# Side-chain replacements in a minibinder against an Actinomycetota ATP-binding protein

The target was an ATP-binding protein from Actinomycetota. Its site combined a largely hydrophobic helical surface, an exposed strand edge and neighboring loops.

Target sequence: MTHSHIAFSRSITVQPDTSQLYEVRRFVESVAADATLDSERTFDLMVAVSEACANAVEHSGSPGLPVKVKAACRGGRLVIQICDYGGFRLPSTANGFQRDHRGLGLPLMVALMDEVRIAKLSGGGTKVTLSVKLPAPALC

Starting binder, 70 residues: MRRELLIRLIEALSELLRANEPEIEEFFSSPAGPEIPLKNKELSKEIRKLLLEFRKAGGSVFHGARFEVR

The predicted pose of the binder on its target:
Amino acid sequence: MTHSHIAFSRSITVQPDTSQLYEVRRFVESVAADATLDSERTFDLMVAVSEACANAVEHSGSPGLPVKVKAACRGGRLVIQICDYGGFRLPSTANGFQRDHRGLGLPLMVALMDEVRIAKLSGGGTKVTLSVKLPAPALC
Amino acid sequence: MRRELLIRLIEALSELLRANEPEIEEFFSSPAGPEIPLKNKELSKEIRKLLLEFRKAGGSVFHGARFEVR
């Protein structure tokens, strides 16, 4: 007997270019559907992921540096992590988000998600974590 | 109008960005480390409402938070 507590973990790795952003969207649409996220929240998630991926592409600045997108559904939440390895942005207090505030992608993510977290990765990359609460299961 | 809604949306997004300035500065000044949570304030509700109104008025949101005004 299958109950409403859905749990999974999946990932995709793409090259940082605009053609790969479409692949990321399809990945996120699939995981949102499997997590039974409603259509309005799925749209919000898609916008936020698109913003995070656009930032990751811009941050990479170097051909061939991959972007990793991880999805985990556990405990009533869908969590998406976007990791970039910005090869031209070594760890620096000034460079990580300066151009983003002109595009306003980060506050848009914050506005649309239930939680947004940011972290520096070893080697100078950025991890953006996006979280949405799932609806309560109707059946148990 | 879409232009007025866009101006209000940009202002609200800019205010939300400024509200997270301490966290963003922590991110910039820190070595590789734990995740820093960003604030989700009352501005998020206003921004979502403005975004919905902007889209209903025929506005578009493109990648990189670019907005089309016609």

All structures were computed, and every statement about binding was inferred from them rather than measured. Each step made replacements in the best binder so far, called the reference.

## Step 1: Ser29Ile

Binder Ser29, at the end of the first helix, only grazed target Lys120. The Ser29Ile variant was predicted to bind far less strongly. It could not be placed reliably on the target. The faint original contact did not explain this, though a branched side chain may have strained the helix end.

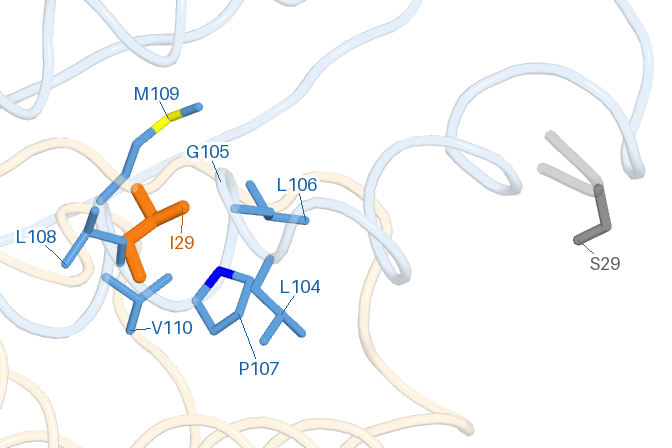
Ser29Ile overlaid on the earlier pose near target Leu104 to Val110, with the old side chain gray, the new one orange and target residues blue. In every panel, a dashed line is a polar contact in that particular model; a bond that most other predictions lack is treated as absent in the text.

## Step 2: Leu13Trp

Leu13, in the binder's first helix, rested against target Leu104, Pro107 and Leu108. Replacing it with tryptophan sharply lowered predicted affinity. No dependable binding arrangement emerged, perhaps because the indole was too large for this hydrophobic patch.

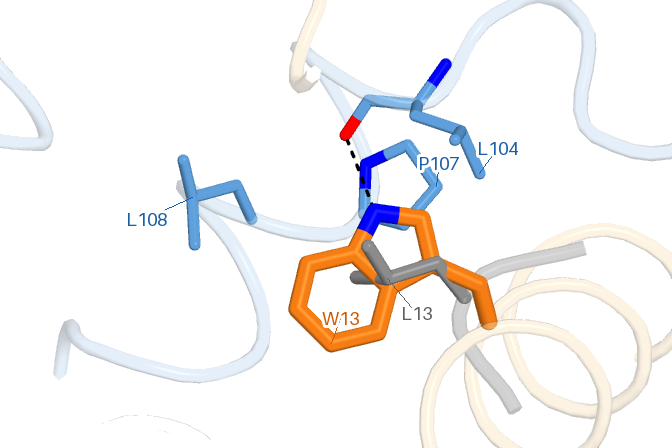
Leu13Trp beside target Leu104, Pro107 and Leu108.

## Step 3: Ala65Ser

Ala65, in the binder's third strand, touched target Leu104 and made a backbone hydrogen bond to target Glu51. Taken on its own, Ala65Ser appeared binding-neutral in the prediction and was not kept. Serine only brushed target His101 and Arg102, while binder Leu51 gained contact with target Leu108, possibly offsetting the losses.

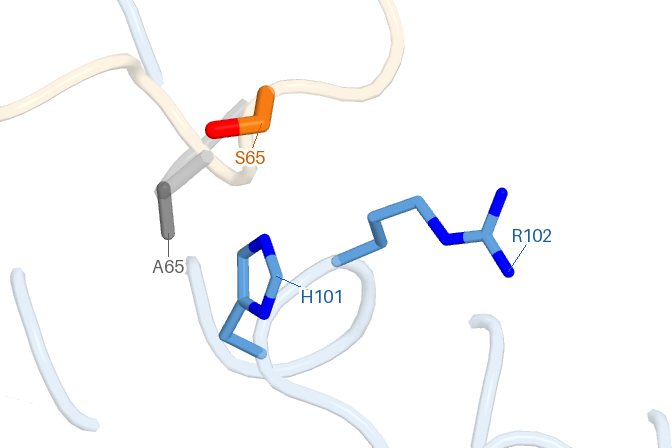
Ala65Ser near target His101 and Arg102, with the old binder overlaid on the new pose.

## Step 4: Ala32Gln and Ile36Glu

Binder loop residue Ala32 skimmed target Lys120, Leu121 and Ser122, while Ile36, in the binder's first strand, paired backbones with target Ile118. The variant was expected to associate far less readily than the reference. Its placement was uncertain. A charge at the strand pairing was a plausible cause, but neither replacement was tested alone.

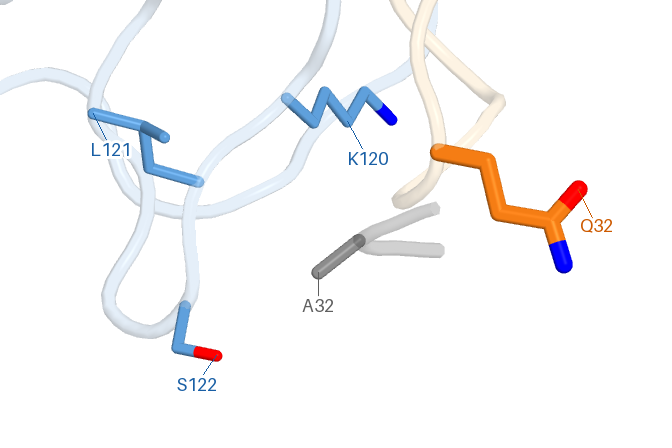
Ala32Gln overlaid on the earlier pose near target Lys120, Leu121 and Ser122.

## Step 5: Ser29Phe

Binder Ser29, with its marginal contact to target Lys120, became phenylalanine. Due to Ser29Phe, the modelled interaction was severely undermined. No convincing complex formed. Together with the isoleucine result, this suggested that the helix end needed a small or polar residue.

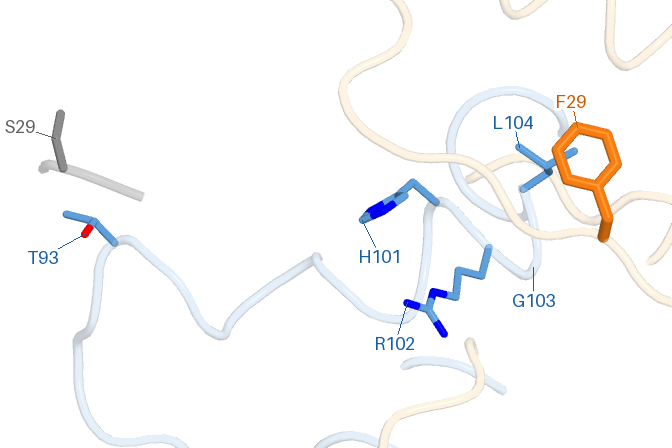
Ser29Phe overlaid on the earlier pose near target Thr93 and His101 to Leu104.

## Step 6: Gly33Ala, Glu35Ser, Ile36Asn and Phe62Trp

Binder Glu35 lay against target Arg117 and Ala119, with a salt bridge to Lys127 and a hydrogen bond to Thr129. Binder Ile36 paired with target Ile118. Binder Gly33 grazed target Ala119 and Lys120, as binder Phe62 did target Glu51.

The variant probably bound far less strongly, according to the prediction. It had no reliable placement. Removing the charge or disturbing the strand could have been responsible, but the effects were inseparable.

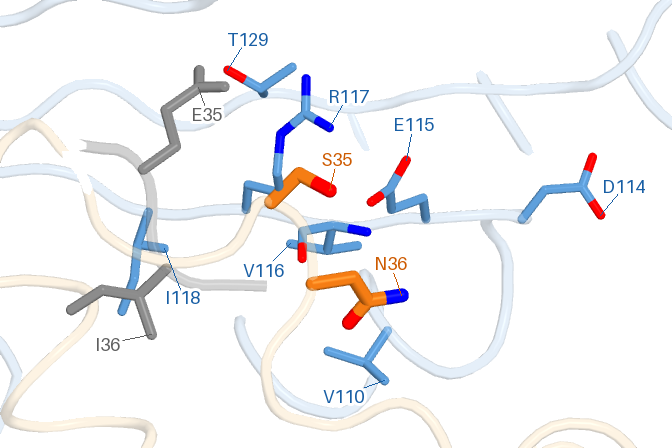
Glu35Ser and Ile36Asn overlaid on the earlier pose near target Asp114 to Ile118 and Thr129.

## Step 7: Arg55Tyr

Arg55, in the binder's second helix, leaned on target Phe43. Arg55Tyr left predicted affinity about unchanged and was not adopted. Tyrosine kept the contact, its ring presumably substituting for arginine's flat guanidinium group.

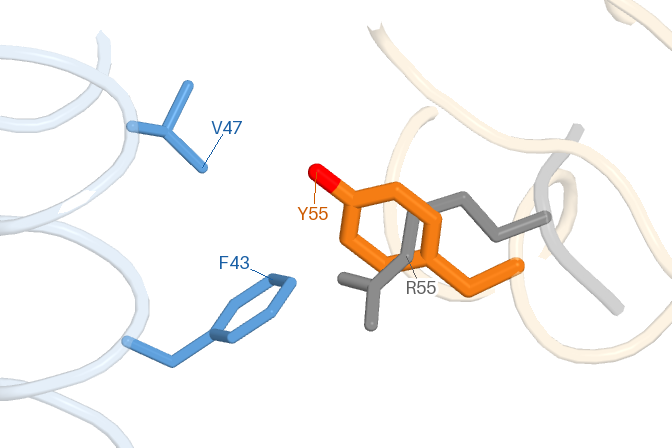
Arg55Tyr beside target Phe43 and Val47.

## Step 8: Phe28Arg

Phe28, late in the binder's first helix, touched target Ala94 and Phe97 and made a backbone hydrogen bond to target Lys120. Taken on its own, Phe28Arg appeared to favor binding in the model, and the variant became the reference.

Arginine kept the hydrogen bond but not the packing. Binder Leu17 reached target Pro91, and binder Phe27 gained target Leu90 while losing its hydrogen bond to target Lys120. A flexible polar residue may have suited this edge better, though the contacts gave no clear explanation.

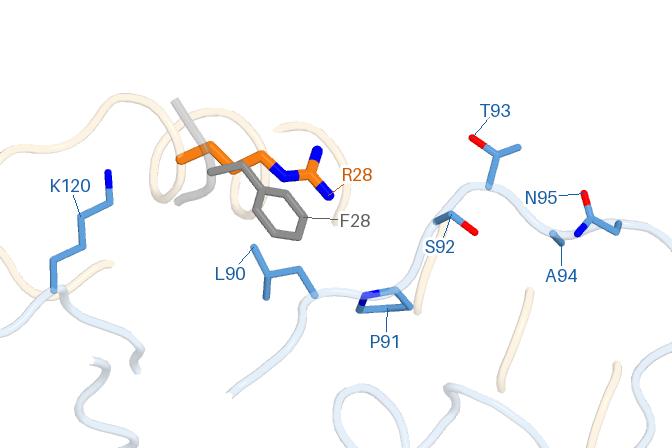
Phe28Arg with target Leu90 to Asn95 and Lys120.

## Step 9: Leu17Lys and Pro34Asn

Leu17, in the binder's first helix, contacted target Pro91 and Pro107, while binder loop residue Pro34 scarcely met target Ile118 and Ala119. The variant was predicted to associate more readily than the reference, and both replacements were carried forward.

Lys17 lay against target Gly103 and Pro107, and Asn34 stayed peripheral. Binder Ser44 gained a hydrogen bond to the backbone of target Val110, although some packing elsewhere disappeared. Lysine may have offered both a greasy stem and a tip suited to solvent, but its contribution was not isolated.

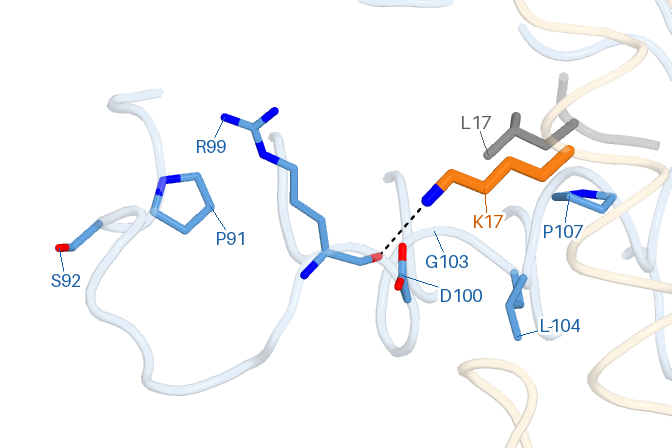
Leu17Lys with target Pro91, Asp100, Gly103 and Pro107.

## Step 10: Glu35Tyr

Binder loop residue Glu35 touched target Arg117 and formed a salt bridge with target Lys127. Due to Glu35Tyr, the computed interaction was weakened. Tyrosine took over the backbone bond to target Ile118 from binder Ile36, and binder Ala32 lost its packing against target Lys120 and Ser122. Without the charge pair, the strand apparently slipped out of register.

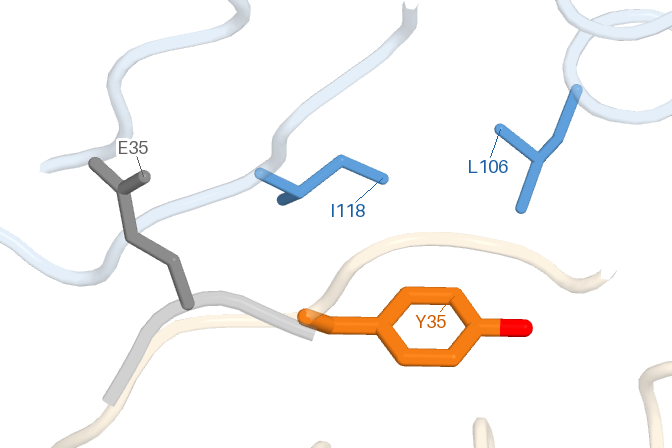
Glu35Tyr near target Leu106 and Ile118, with the old binder overlaid on the new pose.

## Step 11: Arg55Gln

Binder Arg55, still against target Phe43, became glutamine. The Arg55Gln variant was predicted to bind less strongly. The contact survived, but the smaller amide probably covered the ring less well than arginine or tyrosine had.

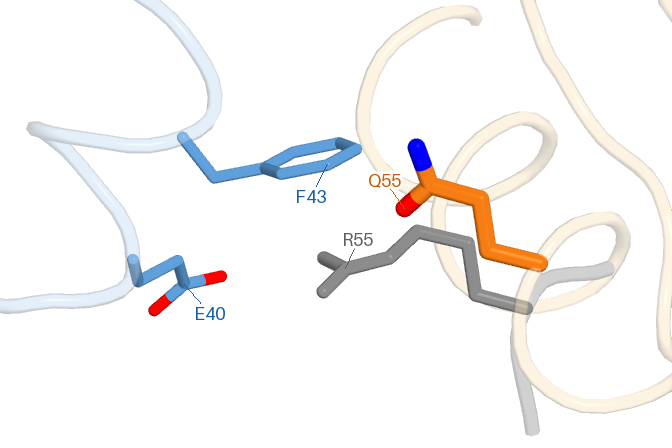
Arg55Gln beside target Glu40 and Phe43.

## Step 12: Leu16Ala and Lys39Ala

Leu16, in the binder's first helix, covered target Pro107, Val110 and Ala111, while binder loop residue Lys39 brushed target Val110 and Asp114. The two alanines lowered predicted affinity. Ala16 hardly reached target Pro107, and Ala39 only grazed target Val110. Binder Lys17 also lost target Pro107, and binder Ser44 lost its hydrogen bond. The missing leucine bulk was the likelier cause, though it was not tested separately.

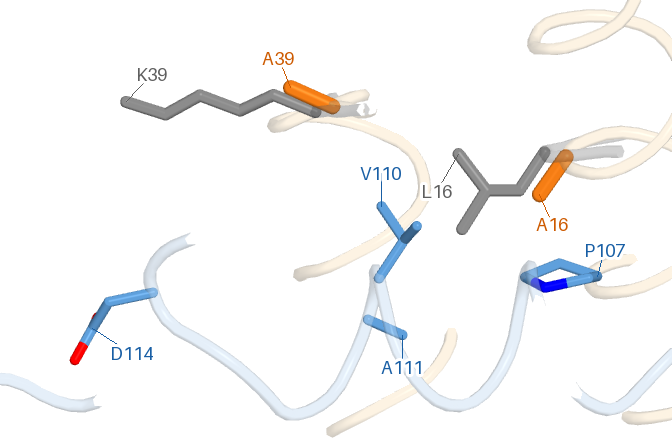
Leu16Ala and Lys39Ala with target Pro107, Val110, Ala111 and Asp114.

## Step 13: Lys17Glu and Pro37Ile

Binder Lys17 touched target Gly103 and Pro107, and Pro37, in the binder's first strand, touched target Arg117. Taken together, the replacements appeared to disfavor binding in the model. Glu17 retained only target Pro107, Ile37 added target Glu115, and binder Glu35 lost its salt bridge. Either a negative charge near target Asp100 or a rearranged binder loop could have contributed.

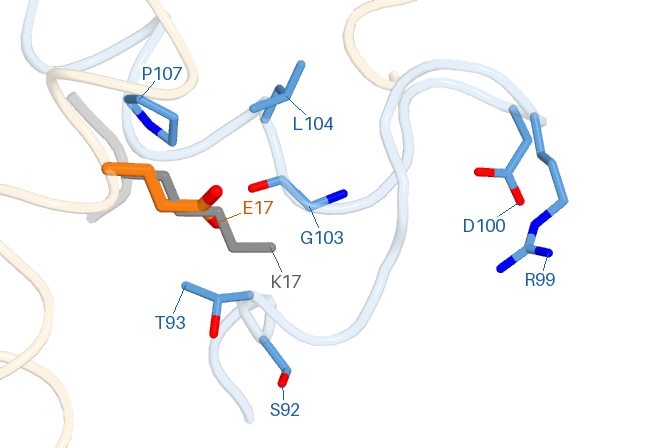
Lys17Glu with target Arg99, Asp100, Gly103 and Pro107.

## Step 14: Leu38Phe

Leu38, in the binder's first strand, nestled among target Leu106, Val110 and Ile118 and paired backbones with target Val116. The variant was expected to associate about as readily as the reference, so leucine stayed. Phenylalanine preserved all these contacts, suggesting room for a larger hydrophobic group.

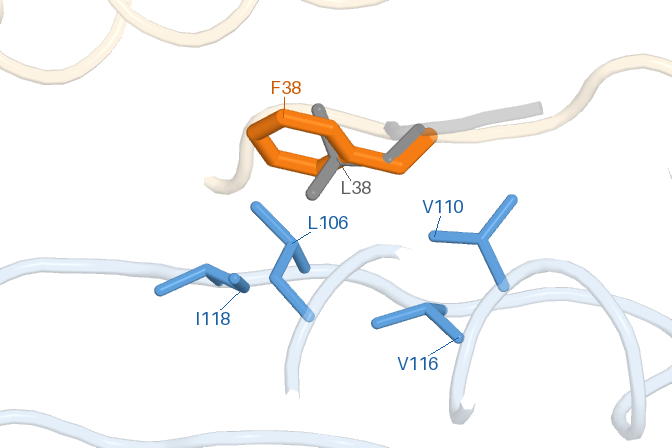
Leu38Phe among target Leu106, Val110, Val116 and Ile118.

## Step 15: Asn20Ile, Ile24Tyr, Ile36Val and His63Pro

In the binder's first helix, Asn20 just reached target Val110, and Ile24 skimmed target Leu106 and Ile118. Binder Ile36 paired with target Ile118, and binder loop residue His63 contacted target Leu21, Ser50 and Ala54. Due to these replacements, the predicted interaction was reinforced, and all four entered the reference.

Ile20 settled against target Leu106 and Pro107, and Tyr24 against target Ala94, Leu106 and Ile118. Val36 kept the backbone pairing, while Pro63 made only faint contact. Fuller hydrophobic coverage by the helix was a plausible reason, although no single replacement could be credited.

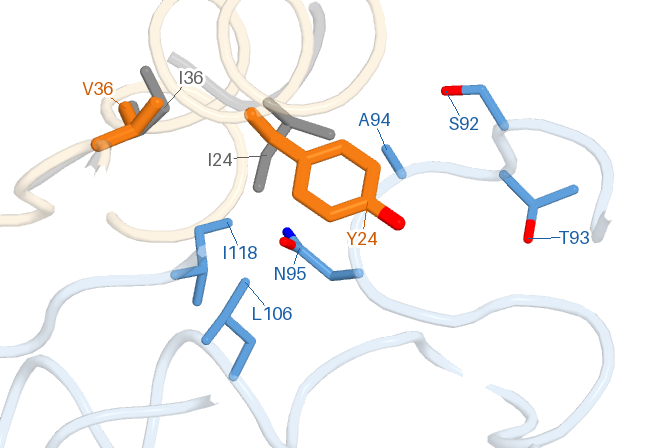
Ile24Tyr and Ile36Val with target Ala94, Leu106 and Ile118.

## Step 16: Val61Ile

Val61, in the binder's second strand, sat against target Phe43 and Val47. The Val61Ile variant was predicted to bind about as strongly and was not kept. Isoleucine retained only the Phe43 contact, so its extra carbon apparently added nothing useful.

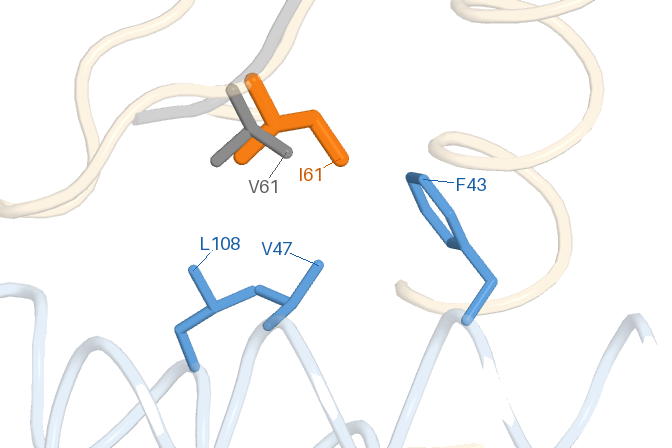
Val61Ile beside target Phe43, Val47 and Leu108.

## Step 17: Ile10Gln, Lys17Thr, Lys39Trp and Ala65Val

Ile10, in the binder's first helix, touched target Arg102 and Leu104. Binder Lys17 contacted target Asn95, Gly103 and Pro107 and hydrogen-bonded to the backbone of Arg102. Binder Lys39 grazed target Val110 and Asp114, and binder Ala65 engaged target Glu51 and Leu104.

The combination greatly lowered predicted affinity. Gln10 had no lasting contact, and the other new residues made only glancing ones. Binder Ile20, Tyr24 and Arg48 also lost some packing. A loosened hold around target Leu104 seemed likely, but no one replacement could be blamed.

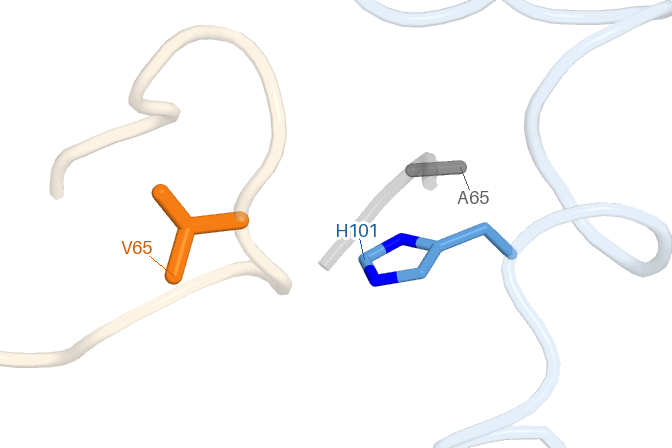
Ala65Val near target His101, with the old binder overlaid on the new pose.

## Step 18: Leu38Glu

Binder Leu38 lay among target Leu106, Val110, Val116 and Ile118, still pairing backbones with Val116. Taken on its own, Leu38Glu appeared to disfavor binding strongly in the prediction. Glutamate held no stable contact, binder Asn34 paired with target Ile118, and binder Phe27 lost target Ala119, Lys120 and Thr126. The cost of burying a charge probably displaced the strand, which also left binder Glu35 near the similarly charged target Glu115.

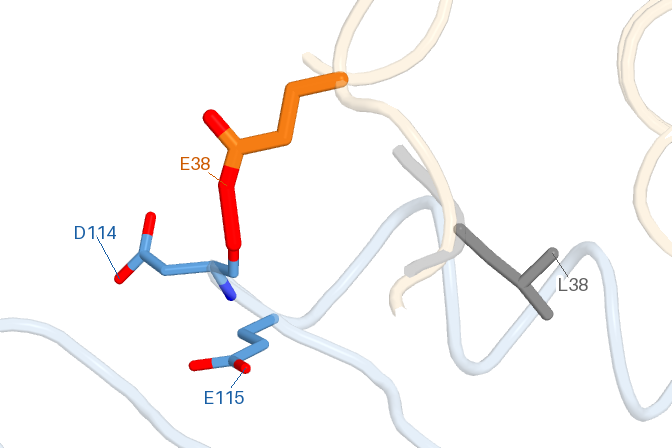
Leu38Glu near target Asp114 and Glu115, with the old binder overlaid on the new pose.

## Step 19: Leu16Met

Binder Leu16 covered target Pro107, Val110 and Ala111. The Leu16Met variant was computed to associate about as readily as the reference, and leucine was retained. Methionine touched the same residues, presumably supplying the bulk that alanine had lacked.

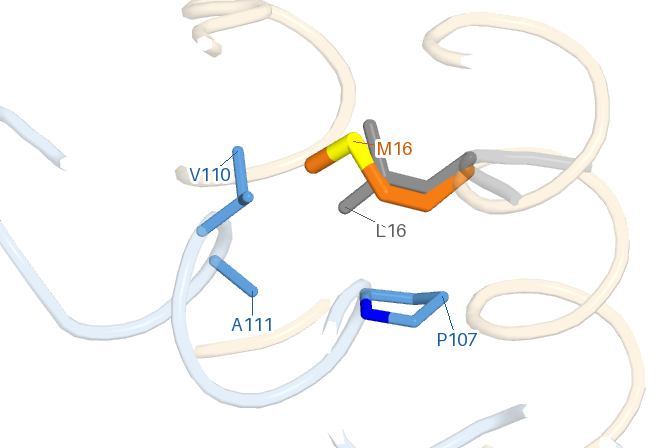
Leu16Met beside target Pro107, Val110 and Ala111.

## The resulting design

The best design was the reference from step 15, carrying Leu17Lys, Asn20Ile, Ile24Tyr, Phe28Arg, Pro34Asn, Ile36Val and His63Pro. It was predicted to bind far better than the start, with a confidently modelled interface.

Final sequence: MRRELLIRLIEALSELKRAIEPEYEEFRSSPAGNEVPLKNKELSKEIRKLLLEFRKAGGSVFPGARFEVR

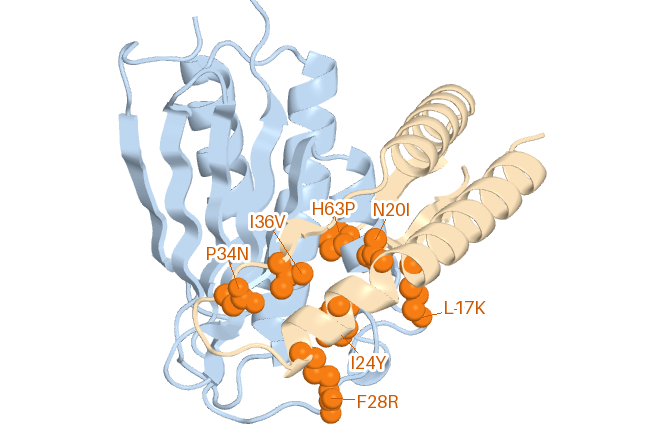
The whole final complex, with the target pale blue, the binder pale orange and side chains differing from the start as orange spheres.

## What this target wanted from a binder

The predictions favored a hydrophobic helix face over target Leu104 to Ala111, with leucine at binder position 13 and leucine or methionine at 16. Binder Ile10, Lys17, Ile20 and Tyr24 extended that face, although their support came only from combined replacements. Arginine was preferred to phenylalanine at binder position 28.

They also favored a strand paired with target Val116 and Ile118. On the binder, this meant glutamate at 35 to meet target Lys127, isoleucine or valine at 36, and leucine or phenylalanine at 38. Against target Phe43, arginine or tyrosine suited binder position 55, and valine or isoleucine suited 61.

The predictions argued against tryptophan at binder position 13, bulky hydrophobic residues at 29, tyrosine at 35, a buried negative charge at 38 and glutamine at 55. Less certainly, since they were tried only in combinations, alanine at 16, glutamate or threonine at 17 and polar residues at 36 were also disfavored.